# Substitutions in a minibinder against an archaeal Lrp/AsnC regulator

The binder covers a surface of the target made of a largely charged helix, a neighboring strand and the loops around them. The target is an Lrp/AsnC family transcriptional regulator, or possibly one domain of it, from a Candidatus Woesearchaeota archaeon. The binder has 74 residues and meets it with two helices.

Target sequence: MDARPTFSTIKESDLKILSELRDNSRQTLAEISRKTRISISTVYDRIKFHENDLIKRNTCMIDFQKLGYGIRTSILASANEKDEFRKFAKGHPNINSAFEIDNDFNFLLDCVFPNMSDCRDFVENLEKNGVEKSQVHYIIDEVKVESFMSAKSENKISETKKEEREKAVQTN

Starting binder sequence: SKREAREREELRQYGQFMMRLVVQVRAGQISPETYGRAFGIYRQMADLSAKVLAEVPEDQRRYAAAEAEYRRLQ

Predicted starting complex, target first:
């Protein structure tokens, strides 16, 4: 019997449920059910069906700056030995995400540091670990993070514009 | 040294970026909170590279201007 994973069967209703989870996975099943117009039992069953497949894992978003991690960077790196660099990146605590990419820079790193000194030490260490060149970009604002397919990303923008219009009318 | 050359180039580039942000925050194109985060990075960079900063008057002028805008927004 072939034990290879198969693709999940995806229903139209699944996208609505996933969209709500992408906004807030701590919502009750009842709240998701009301917003999607899908029965509570079906919401439960579809979530369970997709766990550890389409839903890779459950986690939370953290405000790292409030935890004392005030430096966030996007770093492009040209690593000479890709396999060695993958091991380095997988094990490095300051790397939040690492992607292998096309062209001259072959890795893109999302890194978090408590201060500039740690950031500079990391960048210097990249050169010692076979990185021929790197380019550091400091993140000054998280305009939108982890929001693809979120139910409320479009609604949040509309509500903000509505609130701004309502305030302007009131001040007249 | 290689470290000092990197520090000098970083201060120059980030300082030029901060001068653009001063214009943008004054024009309301970015929030005071975003400006404050960008300046916080600049301050740490400048503190860590104080020796290199002391050698380049143009970097000093940029830092002073960015700091003045930060204080005004407080």
């Amino acid at each position: 019997m072939d034990a290879r994973p198969t693709f999940s069967t995806i229903k139209e209703s699944d996208l609505k449920i996933l969209s709500e989870l992408r906004d807030n996975s701590r919502q009750t099943l009842a709240e998701i059910s009301r917003k999607t117009r899908i029965s509570i039992s079906t919401v439960y069953d579809r979530i369970k069906f997709h766990e550890n497949d389409l839903i890779k894992r459950n986690t939370c978003m953290i405000d790292f700056q409030k935890l004392g991690y005030g430096i966030r960077t996007s770093i492009l790196a040209s690593a000479n030995e890709k396999d060695e660099f993958r091991k380095f990146a997988k094990g490095h605590p300051n790397i939040n995400s690492a992607f292998e990419i096309d062209n001259d820079f072959n890795f893109l790193l999302d890194c978090v540091f408590p201060n500039m000194s740690d950031c500079r030490d990391f960048v210097e260490n990249l050169e010692k670990n076979g990185v021929e060149k790197s380019q550091v970009h400091y993140i000054i604002d998280e305009v939108k993070v982890e929001s693809f397919m979120s139910a409320k990303s479009e609604n949040k923008i509309s509500e903000t514009k509505k609130e701004e219009r309502e305030k302007a009318v009131q001040t007249n | 040294s290689k470290r000092e050359a990197r520090e000098r180039e970083e201060l120059r580039q980030y300082g030029q970026f901060m001068m653009r942000l001063v214009v943008q925050v004054r024009a309301g194109q970015i929030s005071p909170e975003t400006y404050g985060r960008a300046f916080g990075i600049y301050r740490q960079m400048a503190d860590l590279s104080a020796k290199v900063l002391a050698e380049v008057p143009e970097d000093q002028r940029r830092y002073a201007a960015a700091e003045a805008e930060y204080r005004r927004l407080q």

All structures and effects come from computational prediction, not from measurement. Each variant is compared with the parent sequence, the best design up to that point. Residues named below with numbers under 50 belong to the binder, and those from Gln65 upward belong to the target.

## The target's charged helix and hydrophobic patch

With Arg6Leu/Leu21Ile/Leu48Phe in place, predicted binding is weaker than for the parent sequence. In helix 1, Leu6 gives up the salt bridge to target Glu127 and only grazes Arg120, while position 21 loses Ile140. In helix 2, Phe48 lies against Met116, Ser117 and Arg120, as leucine does. The binder's Glu7–Arg120 salt bridge also disappears. Lost charge pairing may contribute, but no single substitution can be blamed.

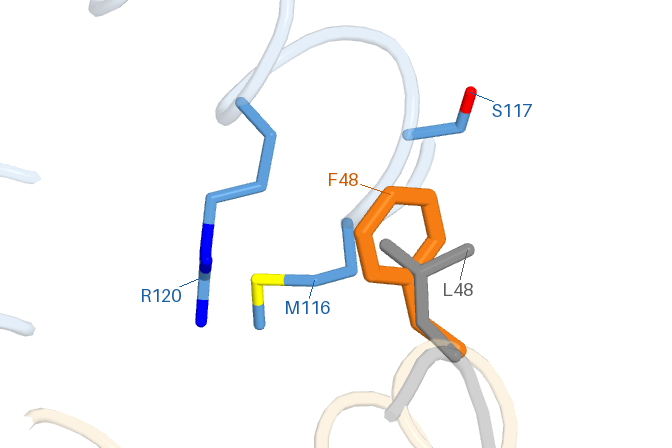
Leu48Phe beside Met116, Ser117 and Arg120, with the old side chain gray, the new one orange and target residues blue. Only one of the repeated predictions is pictured each time, with dashes for its possible hydrogen bonds; some don't hold up in repeat predictions, and the text doesn't count them.

Between the parent sequence and the Arg3Met variant, neither is predicted to be the better binder. Near the start of helix 1, a salt bridge to target Glu124 gives way to methionine resting on the same residue. The new packing may offset the lost charge pair, and the parent sequence stays.

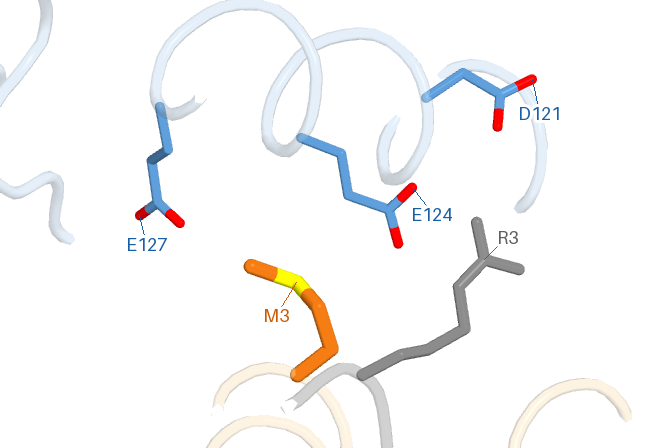
Arg3Met with target Asp121, Glu124 and Glu127.

For the Phe17His variant, the computed strength of binding shrinks. Phe17 in helix 1 lies against target Ile140, whereas histidine keeps no lasting contact. A smaller, more polar ring is presumably a poorer partner for this aliphatic side chain.

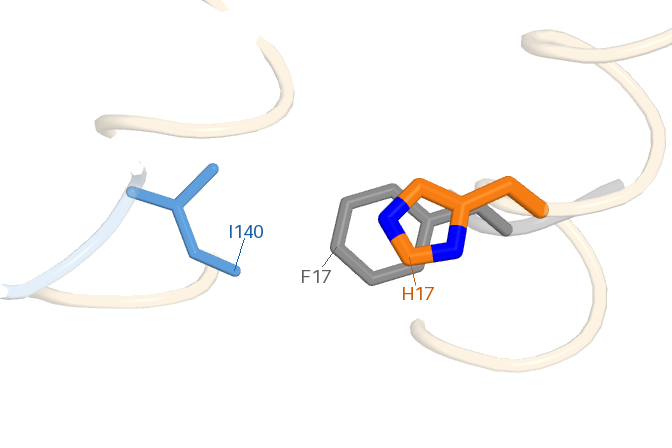
Phe17His with target Ile140.

Per the model, Gln44Tyr probably lowers affinity sharply. Gln44 in helix 2 forms a hydrogen bond with the backbone of target Met116, and with tyrosine the binder cannot be placed reliably. A rigid aromatic ring may be unable to fit where the slender amide reaches the main chain.

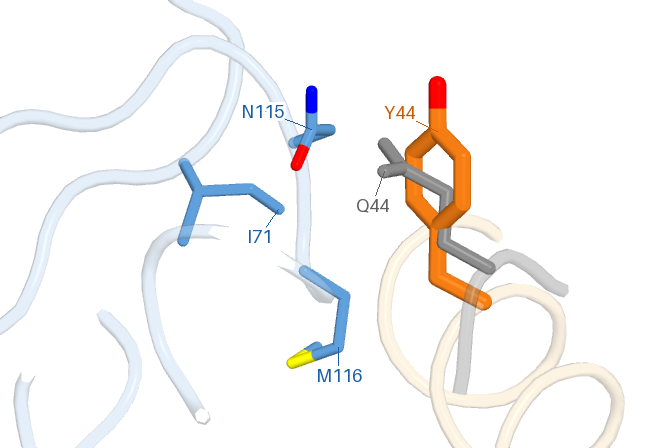
Gln44Tyr with target Ile71, Asn115 and Met116.

Ile41Glu is predicted to strongly disfavor complex formation. Ile41 in helix 2 nestles against target Ile71 and Tyr138, and the variant has no dependable binding geometry. The likely cost is that of stripping water from a carboxylate to put it among hydrophobic groups.

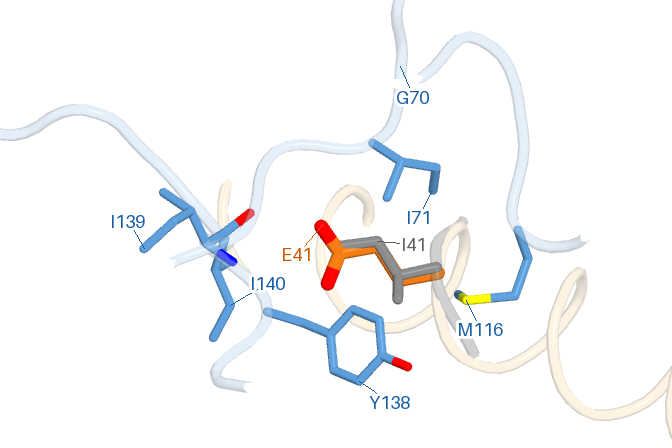
Ile41Glu with target Ile71, Met116, Tyr138 and Ile140.

## Helix 1 and its neighbors

With Arg3Tyr, the modelled affinity stays about where it was, and the parent sequence is retained. Like methionine, tyrosine trades the salt bridge with target Glu124 for packing against it. In this background, position 3 appears to tolerate quite different large side chains.

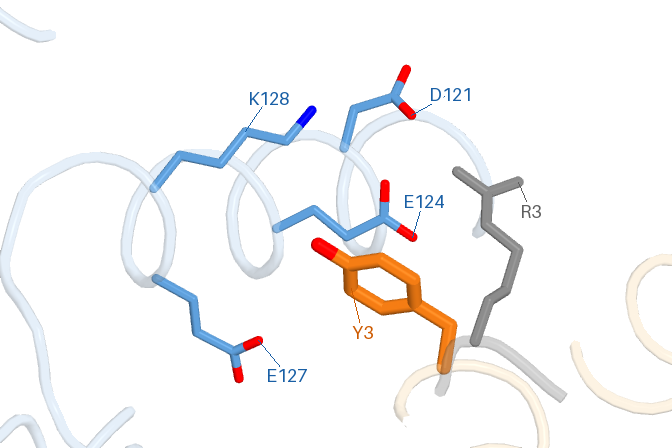
Arg3Tyr with target Asp121, Glu124, Glu127 and Lys128.

With Glu7Gln/Arg26Gln/Ala38Gly in place, binding is expected to be weaker than for the parent sequence. Neutral Gln7 cannot form the salt bridge to target Arg120 and hardly reaches it. Gly38 lacks the methyl group that meets Ile140, and glycine may also loosen helix 2. Position 26 stays off the interface. The individual contributions cannot be separated.

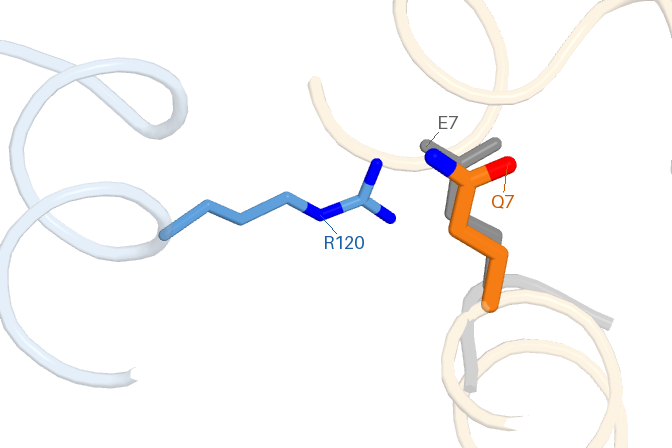
Glu7Gln with target Arg120.

Of the parent sequence and the Glu7Trp variant, the better predicted binder is the variant, which becomes the new parent sequence. Tryptophan also gives up the salt bridge to target Arg120, but it spreads across Arg120, Val123 and Glu124 and forms a hydrogen bond to Glu124. The indole seems well suited to the nonpolar stems of these charged residues, which may explain why it more than repays the lost charge.

Nearby, binder Arg6 gains hydrogen bonding to Ser134, while Arg3 loses its salt bridge to Glu124 and sits close to the like-charged Lys128. In helix 2, Arg37 loses its hydrogen bond to the Ile140 backbone.

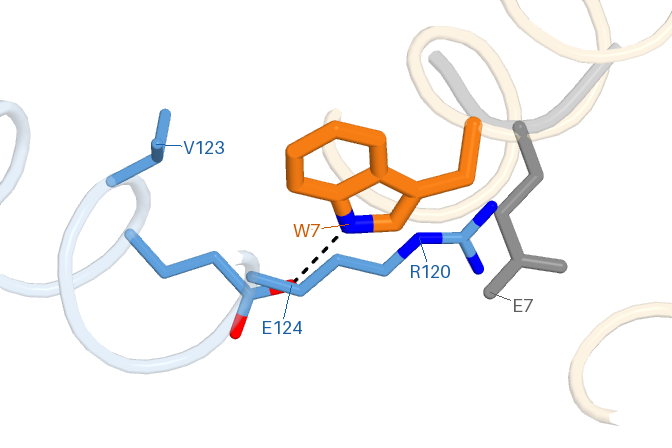
Glu7Trp with target Arg120, Val123 and Glu124.

For the Leu21Ile variant, the predicted strength of binding persists, and the substitution is not kept. Leu21 now only brushes target Ile140, so little seems to be lost when isoleucine falls out of contact.

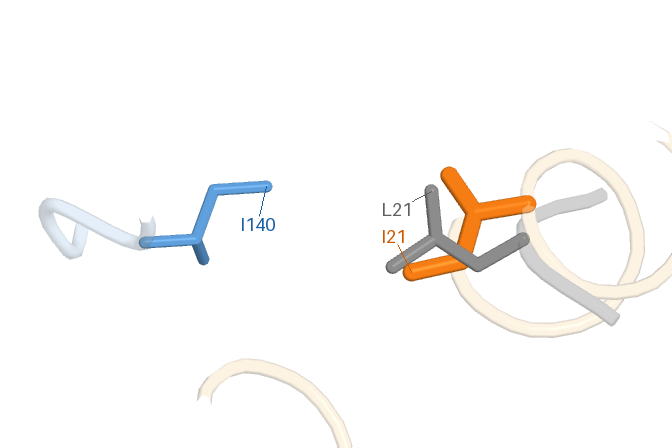
Leu21Ile with target Ile140.

According to the model, Glu10Arg probably reduces affinity greatly. Glu10 in helix 1 forms a salt bridge with target Arg120, and both touches and hydrogen-bonds to Tyr138. The variant yields no trustworthy arrangement of the complex. Reversing the charge would put arginine beside arginine, a plausible source of repulsion.

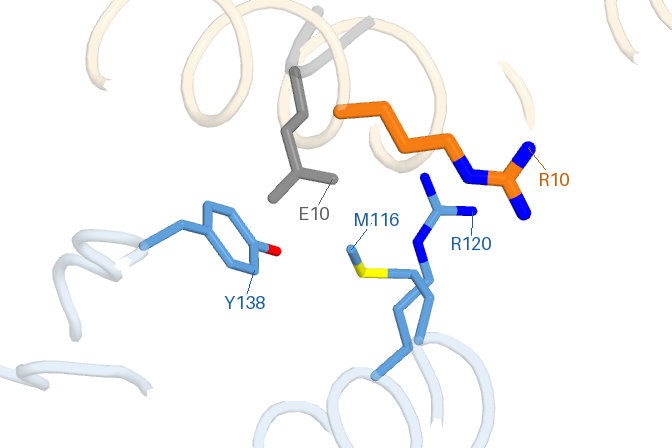
Glu10Arg, laid onto the earlier design's pose, with target Met116, Arg120 and Tyr138.

## Helix 2 and the center of the interface

Arg6Asn/Ala38Val/Leu48Tyr likely disfavors complex formation by a wide margin in the prediction. The short Asn6 loses both the salt bridge to target Glu127 and the hydrogen bonding to Ser134. Val38 and Tyr48 keep their predecessors' partners, Ile140 and the Met116/Ser117/Arg120 cluster respectively, though binder Thr34 comes away from Ile140. The loss of Arg6 is the most visible change, but added bulk in helix 2 may matter too.

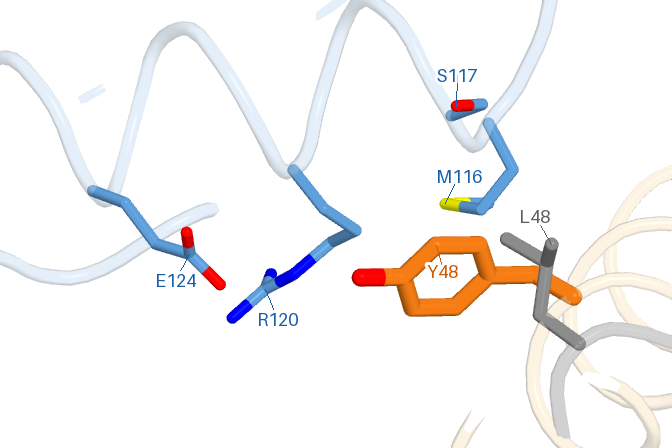
Leu48Tyr with target Met116, Ser117, Arg120 and Glu124.

With Leu21Ile/Arg37Tyr/Ile41Trp, the computed affinity falls steeply, and the binder's placement becomes uncertain. In the parent sequence, Arg37 pairs with target Asp141 and Ile41 rests on Tyr138. Because Leu21Ile alone makes little difference, suspicion falls on the aromatic substitutions. Tyrosine removes a charge pair, and tryptophan may be too large for the space at position 41.

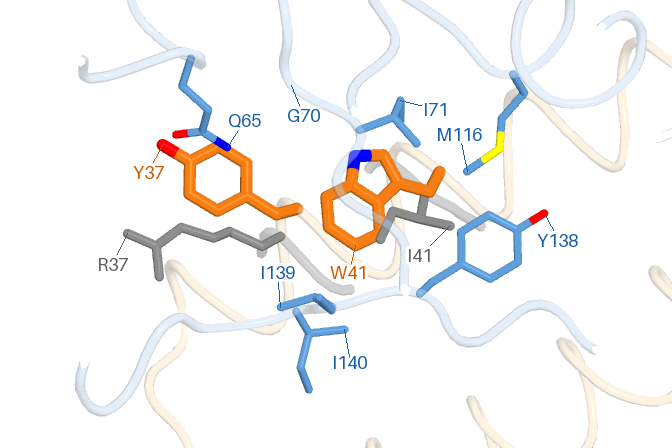
Ile41Trp and Arg37Tyr with target Gln65, Ile71, Tyr138 and Ile140.

With Glu10Leu/Leu21Ile/Gln44Tyr in place, predicted binding is far weaker than for the parent sequence, again without a reliable model of the complex. Leucine cannot reproduce the polar bonds from Glu10 to target Arg120 and Tyr138, and tyrosine replaces the glutamine that bonds to the Met116 backbone. Gln44Tyr is very damaging by itself in the starting design, so this variant does not establish the cost of Leu10.

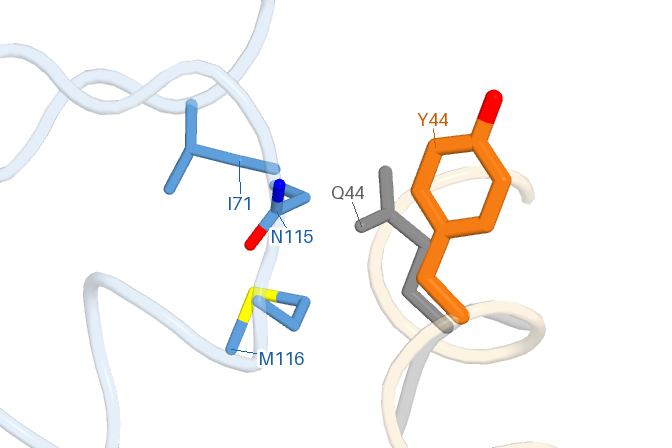
Gln44Tyr with target Ile71, Asn115 and Met116.

## The edges of the interface

When Arg3Met is made in the Trp7 parent sequence, the model favors the variant, and it is carried forward. Here Arg3 has no salt bridge and lies against target Glu124 and Lys128. Methionine keeps the contact with Glu124 while removing a positive charge from beside Lys128. This could explain why the same substitution is neutral in the starting design, where arginine has a salt bridge to lose.

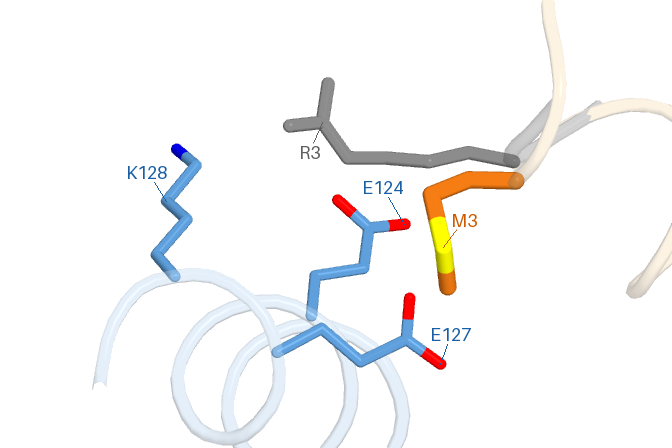
Arg3Met with target Glu124, Glu127 and Lys128.

For the Arg37Lys variant, the expected strength of binding holds roughly steady, and the parent sequence is unchanged. Lysine in helix 2 gives up arginine's salt bridge to target Asp141 and lies along Ile140, apparently an even exchange.

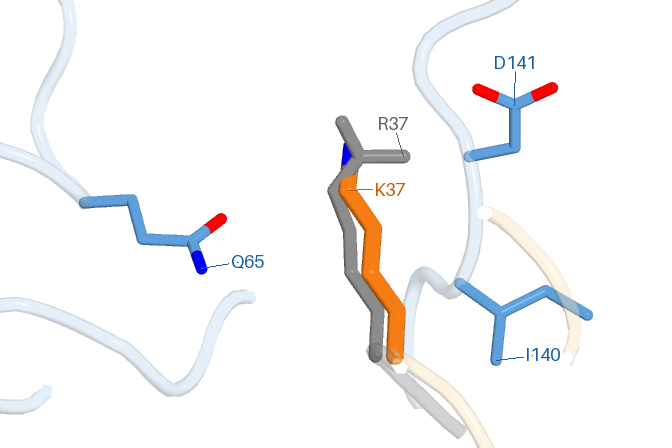
Arg37Lys with target Gln65, Ile140 and Asp141.

Per the model, Thr34Val/Gly36Lys/Arg37Lys probably boosts affinity, and all three substitutions are kept. Val34 replaces threonine's hydroxyl with a methyl group and touches target Asp141 as well as Ile140. Lys37 again trades the Asp141 salt bridge for packing against Ile140, and now also forms hydrogen bonds with Gln65 and the Gly70 backbone. Position 36 stays clear of the target, although replacing glycine could stabilize helix 2. Since Arg37Lys alone is neutral, the gain seems to need at least one of the other substitutions.

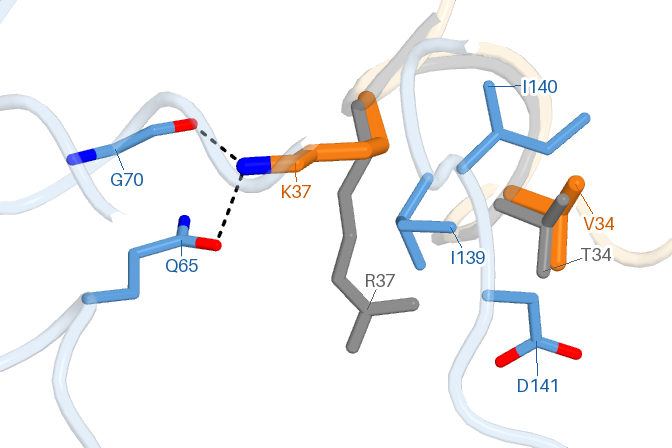
Arg37Lys and Thr34Val with target Gln65, Gly70, Ile140 and Asp141.

## What the target surface favors

The best design overall carries Arg3Met/Glu7Trp/Thr34Val/Gly36Lys/Arg37Lys. It is predicted to bind far better than the starting design, and its interface is modelled with confidence.

Final binder sequence: SKMEARWREELRQYGQFMMRLVVQVRAGQISPEVYKKAFGIYRQMADLSAKVLAEVPEDQRRYAAAEAEYRRLQ

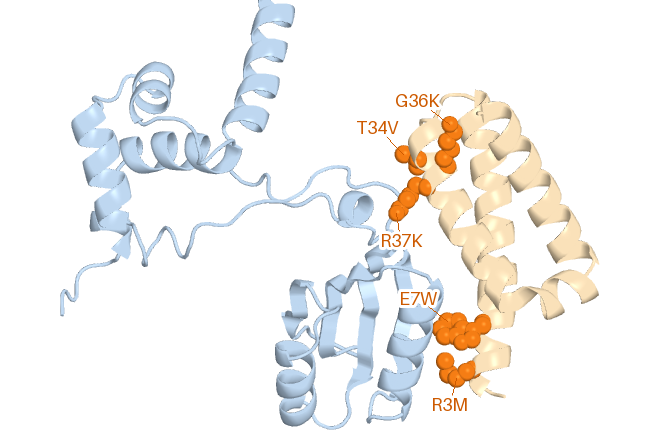
The final complex, with the target pale blue, the binder pale orange and side chains that differ from the start as orange spheres.

Along the target's charged helix, the predictions favor a mixture of packing and charge pairing. Binder position 7 does well with tryptophan over Arg120, Val123 and Glu124, and position 3 then prefers uncharged methionine to arginine. Position 10 favors an acid facing Arg120 and Tyr138. Arg6, which reaches Glu127 and Ser134, appears worth keeping, although it is only replaced alongside other substitutions.

In helix 2, the predictions favor a medium-sized hydrophobic residue at 41 against Tyr138, and glutamine at 44 for the Met116 backbone. Met45 and Leu48 cover Met116, and Ser49 bonds to Arg120, though none of these is tested alone. Around Ile140, the favored combination is Val34, Ala38 and Lys37, with Lys36 off the interface and phenylalanine retained at 17 in helix 1.

The clearest predicted liabilities are arginine at 10, glutamate at 41, tyrosine at 44 and, less severely, histidine at 17. Aromatic residues at 37, 41 and 48 appear only in combinations predicted to bind worse, so they call for caution without being individually excluded.